Designing a nanobody against PqqD

A surface that mixes hydrophobic side chains, exposed backbone and positive charge poses a chemical problem: a binder has to cover the greasy parts without cutting polar groups off from water and leaving them unpaired. The site considered here, on coenzyme PQQ synthesis protein D (PqqD) from Actinomycetes, spreads that mixture across helices, strands and loops.

Target sequence: MPVRPVPGVKVTVSQNGRLQLFSTLTEKRFECNGVGTAIWIALRQHDGKTGAAATMLADLWRTDPDNTLADIEMWVDELTDAGLLHTES

Starting nanobody (VHH) sequence: QVQLQESGGGLVQPGGSLRLSCAASGFDMRGVSDSWVRQAPGEGREWVSSIYTIGDKTYYADSVKGRFTIARDNVKNTLYLLMDSLKSDDTAVYYCAREYPGGPGRESWGQGTQVTVSS

The two are predicted to dock like this:
Amino acid sequence: MPVRPVPGVKVTVSQNGRLQLFSTLTEKRFECNGVGTAIWIALRQHDGKTGAAATMLADLWRTDPDNTLADIEMWVDELTDAGLLHTES
Amino acid sequence: QVQLQESGGGLVQPGGSLRLSCAASGFDMRGVSDSWVRQAPGEGREWVSSIYTIGDKTYYADSVKGRFTIARDNVKNTLYLLMDSLKSDDTAVYYCAREYPGGPGRESWGQGTQVTVSS
């Protein structure tokens, strides 16, 4: 199931290249570290498909794909709990 | 864990140039990002520049933009900072840092190399 930003979420880029997500609806903010920034980019490039994003990032980082998928899923859960992401049914 | 070692610091005149190197050793795990951070005596740490593995994107603090260049050699696993047009305000200990996947606060730091710009 693809992961999507909740409607009204804006993305900005800080001076150091890290992304910040902001909900115009709830006014919640989330500042991504480098890992979260890369996960966001990979998800956007792969239509929200966490498996494809994990394959890309594991190759890029030379990490285990299953561990990378787990990291992505944890990041997605955190942002979902913050009202910034949702999984399409 | 990757170990980071800076080199290339020294004493230089204003307007001069230096190239800093940061050699990474350990298992062949690439970082998410590599950064240079500096600390002048009695000051807090100041972010200088970063390069991100995804997209090879580079970012610079306003205070160094146009004068410093960050680069990475993936074959040698070495990060560089080319510093041109050095000013006395650039005097600091320069540290390299690498951010890793697997949770918040996962990063390695080098021990630092001293850069002194003095007329």
């Amino acid at each position: 199931m693809p992961v999507r930003p909740v409607p009204g979420v804006k993305v900005t880029v800080s001076q150091n290249g890290r992304l910040q997500l902001f909900s115009t609806l709830t006014e919640k903010r989330f500042e991504c570290n480098g890992v979260g920034t890369a996960i966001w980019i990979a998800l956007r490039q792969h239509d929200g498909k966490t498996g494809a994003a994990a394959t890309m990032l594991a190759d890029l980082w030379r990490t285990d794909p299953d561990n990378t998928l787990a990291d992505i899923e944890m990041w997605v859960d955190e942002l979902t709990d913050a009202g910034l992401l949702h999984t399409e049914s | 864990q990757v170990q980071l070692q800076e080199s290339g610091g020294g004493l230089v005149q204003p307007g001069g140039s230096l190239r800093l190197s940061c050699a990474a050793s350990g298992f062949d795990m690439r970082g998410v990002s590599d950064s240079w951070v500096r600390q002048a005596p009695g000051e807090g740490r100041e972010w200088v520049s970063s390069i991100y593995t995804i997209g090879d994107k580079t970012y610079y603090a306003d205070s160094v933009k146009g004068r410093f260049t960050i680069a990475r050699d993936n074959v040698k696993n070495t990060l560089y900072l080319l510093m041109d047009s050095l000013k006395s305000d650039d005097t600091a200990v320069y540290y390299c840092a690498r951010e890793y996947p697997g949770g918040p606060g996962r990063e390695s730091w080098g021990q630092g190399t001293q850069v002194t710009v003095s007329s």

All structures and outcomes described here are computed predictions, and none comes from an experiment. Numbering is sequential along each chain and follows no antibody scheme. Target residues are always identified as such; all others belong to the binder, whose three binding loops are CDR1, CDR2 and CDR3.

Variant 1. As a result of R30E, predicted affinity increases over the starting design. In CDR1, R30 lies against target W61 and R62 and shares a backbone hydrogen bond with the tryptophan, whereas E30 rests on target L60. Removing a positive charge from beside target R62 plausibly relieves repulsion. Other contacts change too: D28 loses its salt bridge to that arginine, and Y52 moves its hydrogen bond from the backbone of target N16 to that of target G17. This variant becomes the running best.

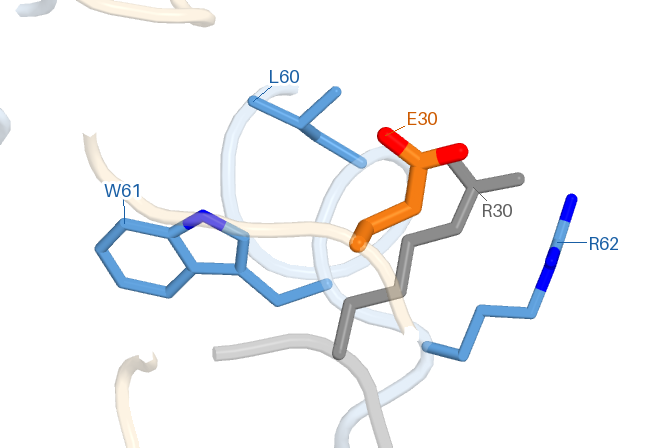
R30E is shown with the old side chain in gray, the new one in orange, and target L60, W61 and R62 in blue. These views use one predicted model apiece and draw its polar contacts as dashes; the text counts only contacts that most of the models share.

Variant 2. The likely effect of E30R with G102P is that binding gets weaker. The arginine recovers its backbone hydrogen bond to target W61 but again sits near the like charge of target R62. In CDR3, P102 only grazes target D71, where glycine had no lasting contact. Renewed repulsion would fit the result, although the proline may contribute. Neither mutation is kept.

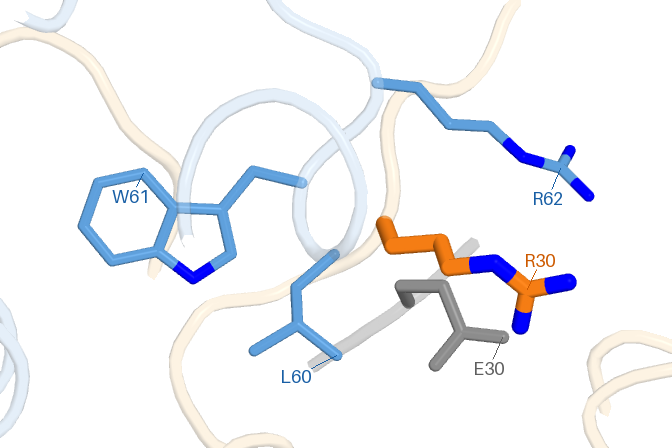
E30R is shown beside target L60, W61 and R62.

Variant 3. Together, S50Y and Y59I are predicted to destabilize the complex greatly. In the running best, these CDR2 residues face the target's strands: S50 brushes target G17, and Y59 covers target V13 and L19. The variant cannot be placed reliably, so its contacts are unknown. A tyrosine may be too bulky for the serine's space, and isoleucine may replace the ring at 59 poorly, but the effects cannot be separated. Both mutations are dropped.

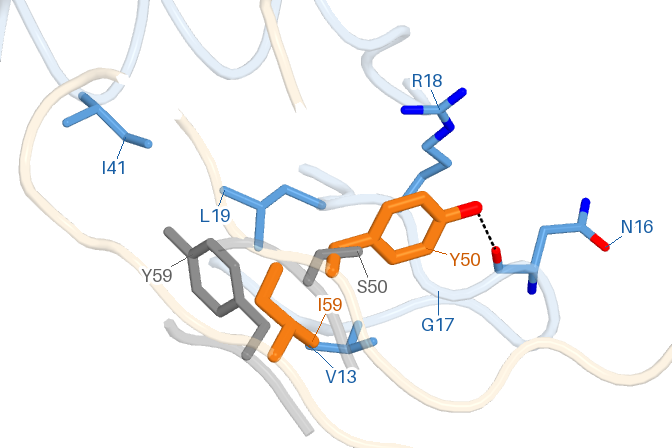
S50Y and Y59I are shown with target V13, N16, G17, R18, L19 and I41.

Variant 4. Consider Y52I with G102F. Relative to the running best, predicted affinity is lowered. Y52 in CDR2 hydrogen-bonds to the backbone of target G17 and lays its ring against target G34, T37 and I41. Isoleucine has neither hydroxyl nor ring and merely skims target N16. F102 gains contact with target T63, N67 and D71, and D28 and E30 form salt bridges to target R62. Losing the tyrosine may outweigh these gains, though neither mutation is tested alone. The running best stands.

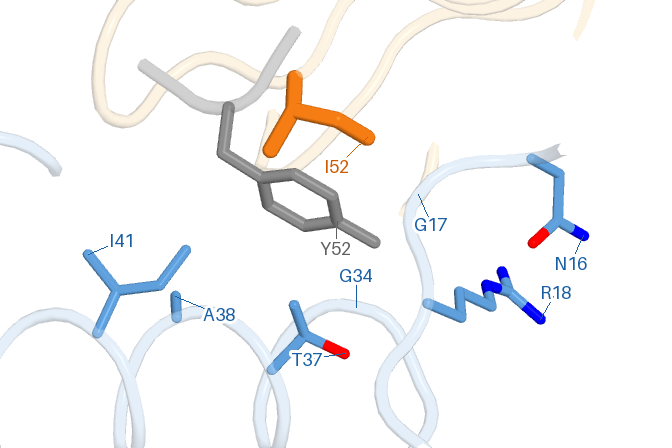
Y52I is shown among target N16, G17, G34, T37 and I41.

Variant 5. Following E30R and G31A, the modelled complex is more stable. Position 30 trades contact with target L60 for target W61, which residue 31 touches only lightly as either glycine or alanine. Because R30 is restored, this variant differs from the start by G31A alone, so the alanine accounts for the gain over that design. The contacts do not show why; one possibility is that replacing a flexible glycine steadies CDR1. This is the new running best.

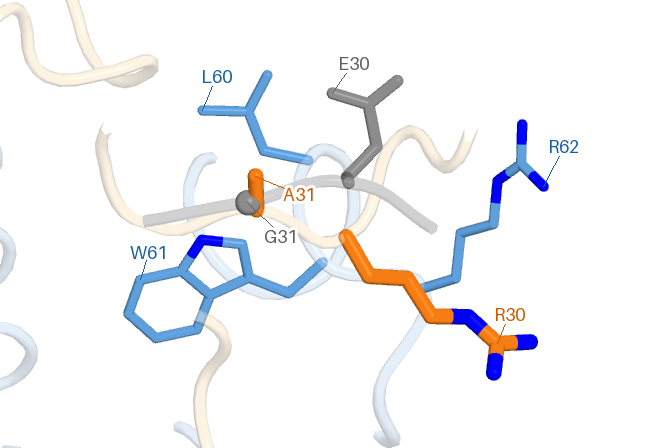
E30R and G31A are shown near target L60, W61 and R62.

Variant 6. As a result of Y59H, computed affinity decreases. The tyrosine reaches target V13, L19 and I41. Histidine keeps only the valine among these, while adding a hydrogen bond to the backbone of target G17, and framework residue W47 loses touch with target V13. A smaller, more polar ring probably covers this hydrophobic patch less well, and the new bond apparently does not make up the difference. Y59 stays.

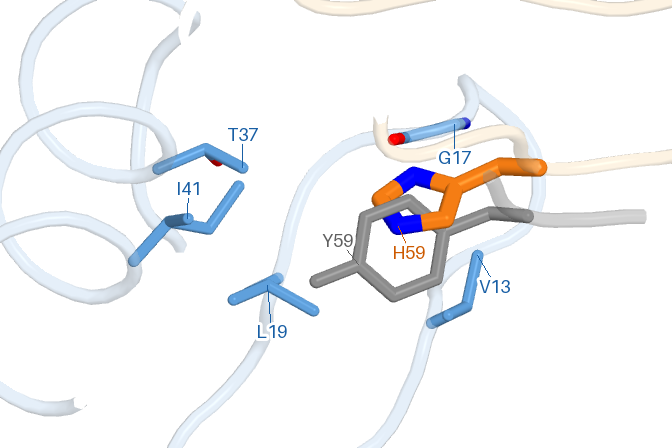
Y59H is shown with target V13, G17, L19, T37 and I41.

Variant 7. The expected effect of K57T is that binding gets stronger. This CDR2 position leans on target I41 both before and after, and elsewhere V32 gains contact with target V35. These small changes explain little. Threonine is short, branched and uncharged, so it may settle beside an isoleucine at less cost than a long, flexible lysine. K57T joins G31A in the running best.

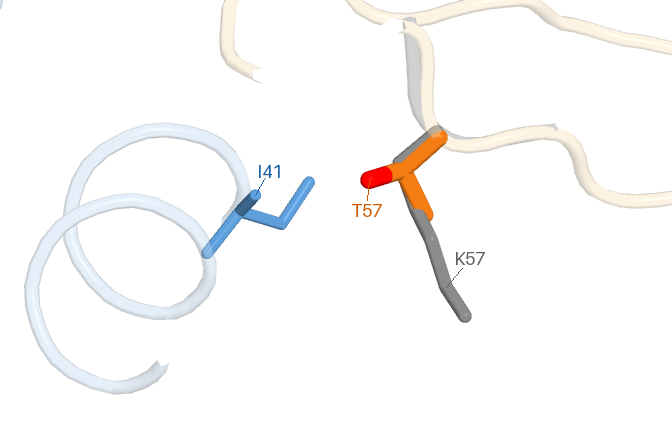
K57T is shown next to target I41.

Variant 8. In combination, R30N and Y52Q leave the predicted stability of the complex about unchanged. Where R30 makes only glancing contacts, N30 nestles against target W61 and R62 and forms hydrogen bonds with the backbone of target L60 and W61. Q52 gives up the tyrosine's contacts and bonds to the backbone of target G34, and the binder shifts on the target. Gains in CDR1 may offset losses in CDR2, or glutamine may be an adequate backbone partner itself. Neither mutation is carried forward.

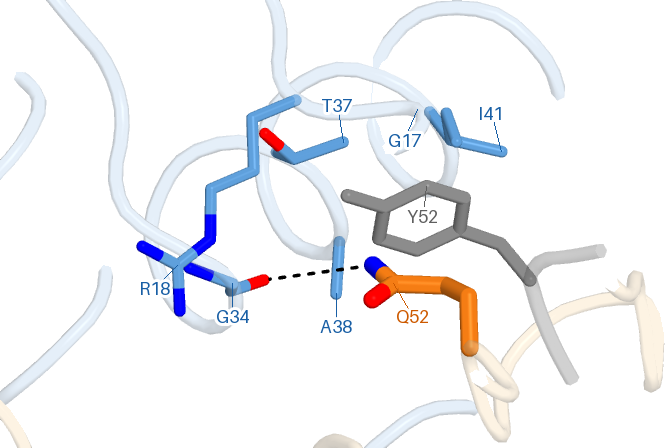
Y52Q is shown among target G17, R18, G34, T37, A38 and I41.

Variant 9. Consider I54V with P104F. Modelled affinity is neither clearly raised nor clearly lowered. In CDR2, valine touches the same helical patch as isoleucine, made of target A38, I41, A42, M56, L57 and L60. In CDR3, P104 has a faint contact with target N33, and phenylalanine finds no lasting partner. The patch appears to accept a slightly smaller hydrophobic side chain. The running best is unchanged.

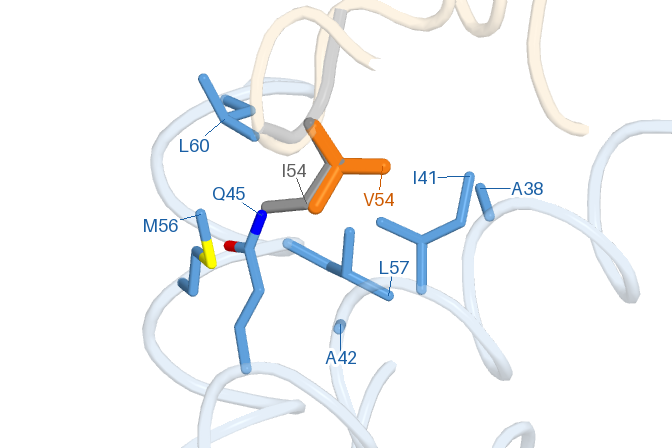
I54V is shown against target A38, I41, A42, M56, L57 and L60.

Variant 10. Following V32Y and E99Q, the complex is predicted to be far less stable. In the running best, V32 in CDR1 fits against target G34, V35 and W61, while E99 in CDR3 forms a salt bridge with target R18. No dependable arrangement emerges for the variant. Tyrosine could overfill the valine's space, and neutral glutamine cannot preserve an ion pair, so either or both could be responsible. Both are discarded.

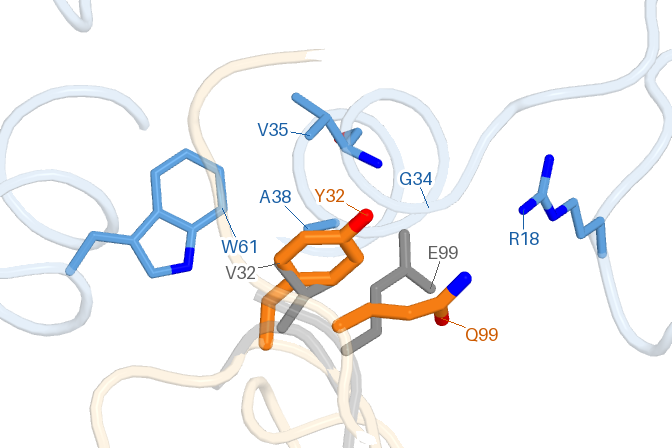
V32Y and E99Q are shown with target R18, G34, V35, A38 and W61.

Variant 11. As a result of Y59N, predicted affinity decreases sharply. Asparagine still meets target V13 but no longer reaches target L19. Histidine also loses that leucine, with a milder penalty, which suggests that the fit worsens as this side chain becomes smaller and loses its aromatic surface. The tyrosine is retained.

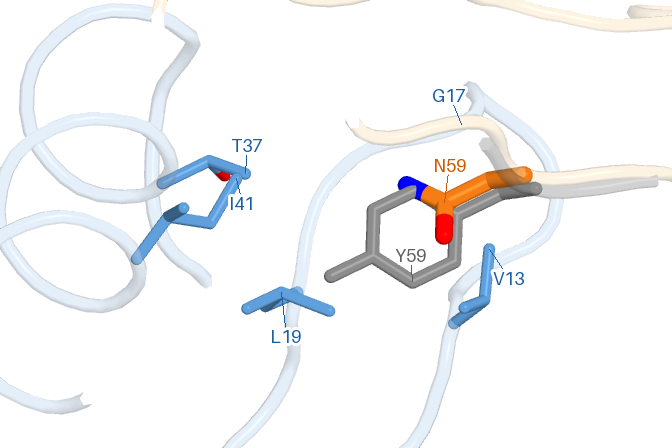
Y59N is shown with target V13, G17, L19, T37 and I41.

Variant 12. The likely effect of I54D is that binding gets much weaker. Aspartate abandons the whole hydrophobic patch occupied by isoleucine and just reaches target Q45. The binder moves, and Y52 loses contact with target G34. Burying a carboxylate among nonpolar groups means stripping away its water with little compensation, which would explain why aspartate fares so differently from valine. I54 stays.

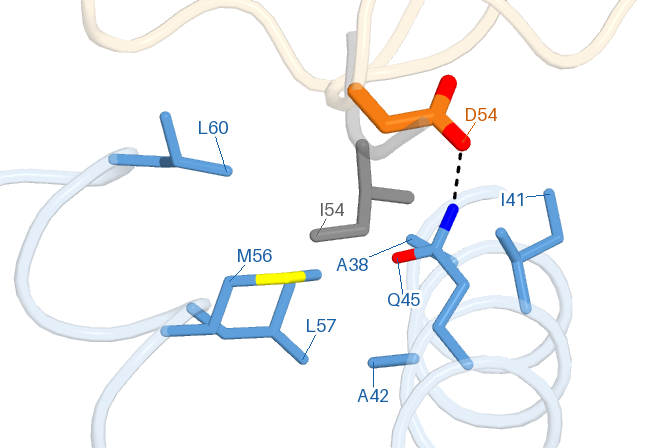
I54D is shown with target A38, I41, A42, Q45, M56, L57 and L60.

Variant 13. The mutation P104H leaves the modelled complex about as stable as before. The proline's light touch on target N33 disappears, and histidine makes no persistent contact. Together with the variant carrying F104, this suggests that the position contributes little to the interface. The running best keeps its proline.

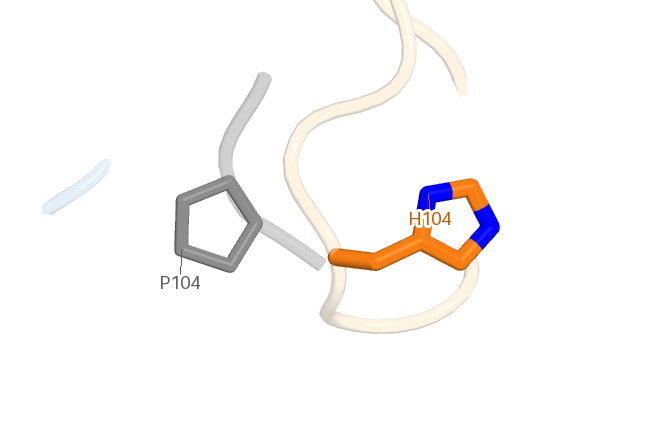
P104H is shown with the old binder laid onto the new pose and no target residue near enough to draw.

Variant 14. Consider F27E. Relative to the running best, predicted affinity is about the same. Neither side chain at this CDR1 position engages the target consistently, although R30 picks up contact with target L60. Even a drastic chemical change can matter little away from the interface, though this says nothing about its effect on the nanobody's own folding. The mutation is not kept.

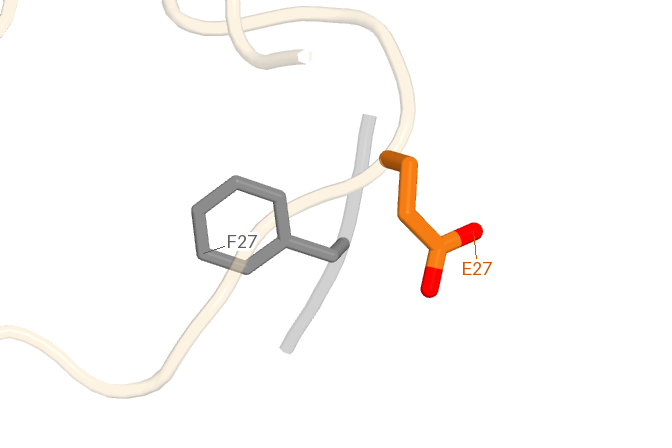
F27E is shown with the old binder overlaid on the new pose and no target residue within drawing range.

Variant 15. Following G55V, the computed complex is less stable. Glycine in CDR2 lies just within reach of target Q45, whereas valine presses against it, and R30 gains contact with target L60. The added contacts do not account for the loss. Glycine permits backbone angles that valine resists, so the mutation may strain the loop next to I54 or crowd the target's glutamine. G55 remains.

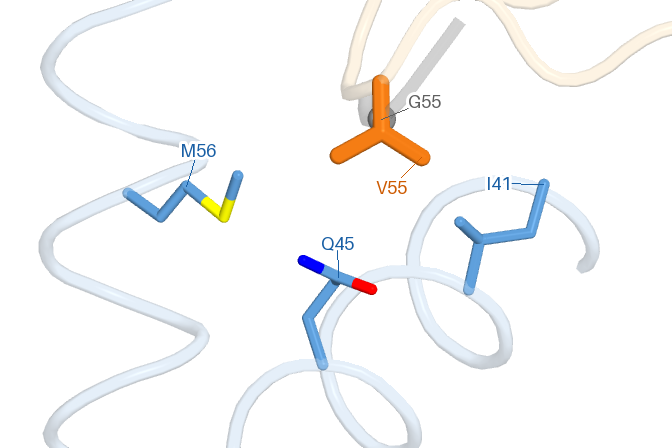
G55V is shown near target I41, Q45 and M56.

Variant 16. As a result of T57H, expected affinity decreases steeply. Histidine contacts target I41 just as threonine does, and R30 gains contact with target L60, so the contacts leave this large drop unexplained. Since threonine also outperforms lysine, a reasonable inference is that the position suits a compact side chain. T57 is retained.

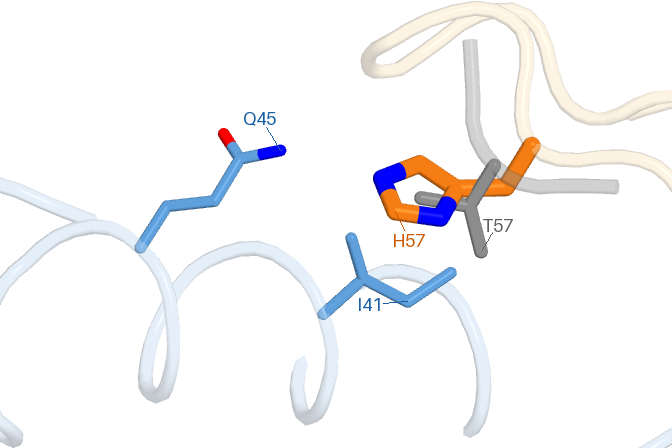
T57H is shown beside target I41 and Q45.

Variant 17. The likely effect of Y52E is that binding gets far weaker. The mutation removes the ring that rests on target G34, T37 and I41, along with the hydroxyl available to the backbone of target G17. The variant's placement is too uncertain to assign new contacts. Similarly sized glutamine is tolerated alongside R30N, which points to charge as the difficulty: glutamate is costly to bury and cannot donate a hydrogen bond to a backbone carbonyl. The mutation is dropped.

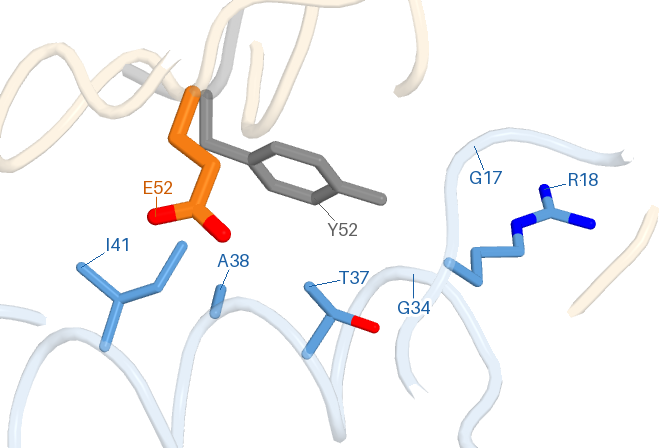
Y52E is shown with the variant laid onto the earlier design's pose, among target G17, R18, G34, T37, A38 and I41.

The best design overall is variant 7. It differs from the start by G31A and K57T and is predicted to bind far better, with a confidently modelled interface.

Final sequence: QVQLQESGGGLVQPGGSLRLSCAASGFDMRAVSDSWVRQAPGEGREWVSSIYTIGDTTYYADSVKGRFTIARDNVKNTLYLLMDSLKSDDTAVYYCAREYPGGPGRESWGQGTQVTVSS

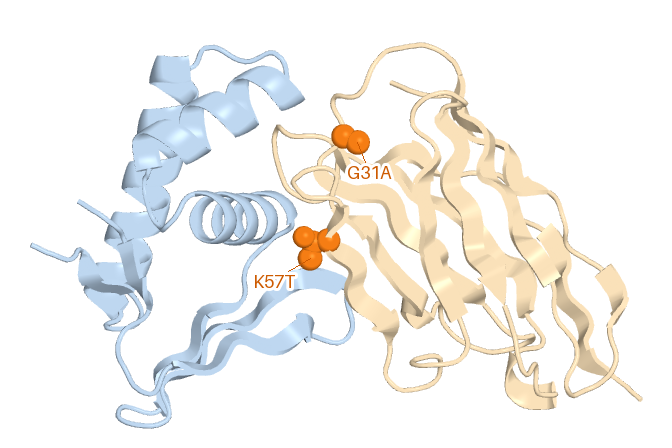
The whole final complex is shown with the target in pale blue, the binder in pale orange, and the side chains changed by G31A and K57T as orange spheres.

For this target, the predictions favor an interface built mainly on CDR2. Position 54 wants a branched hydrophobic residue, isoleucine or apparently valine, against target A38, I41, A42, M56, L57 and L60. Position 59 does best with tyrosine spanning target V13 and L19. Tyrosine also suits position 52, where it combines ring contact with a hydrogen bond to the target's backbone, although glutamine is tolerated together with N30. Small residues are favored nearby: glycine at 55, threonine at 57 and, in CDR1, alanine at 31.

Around this core, V32 and P101 meet target W61, T53 meets target L60, W47 covers the region from target V13 to G17, and E99 and E107 pair with target R18, though no variant isolates their contributions. Positions 27 and 104 appear permissive. The predictions argue against negative charge at 52 or 54, smaller polar residues at 59, and added bulk at 55 or 57. Large rings at 50 or 32 and loss of the charge at 99 are also suspect, with the caution that each appears only alongside another mutation.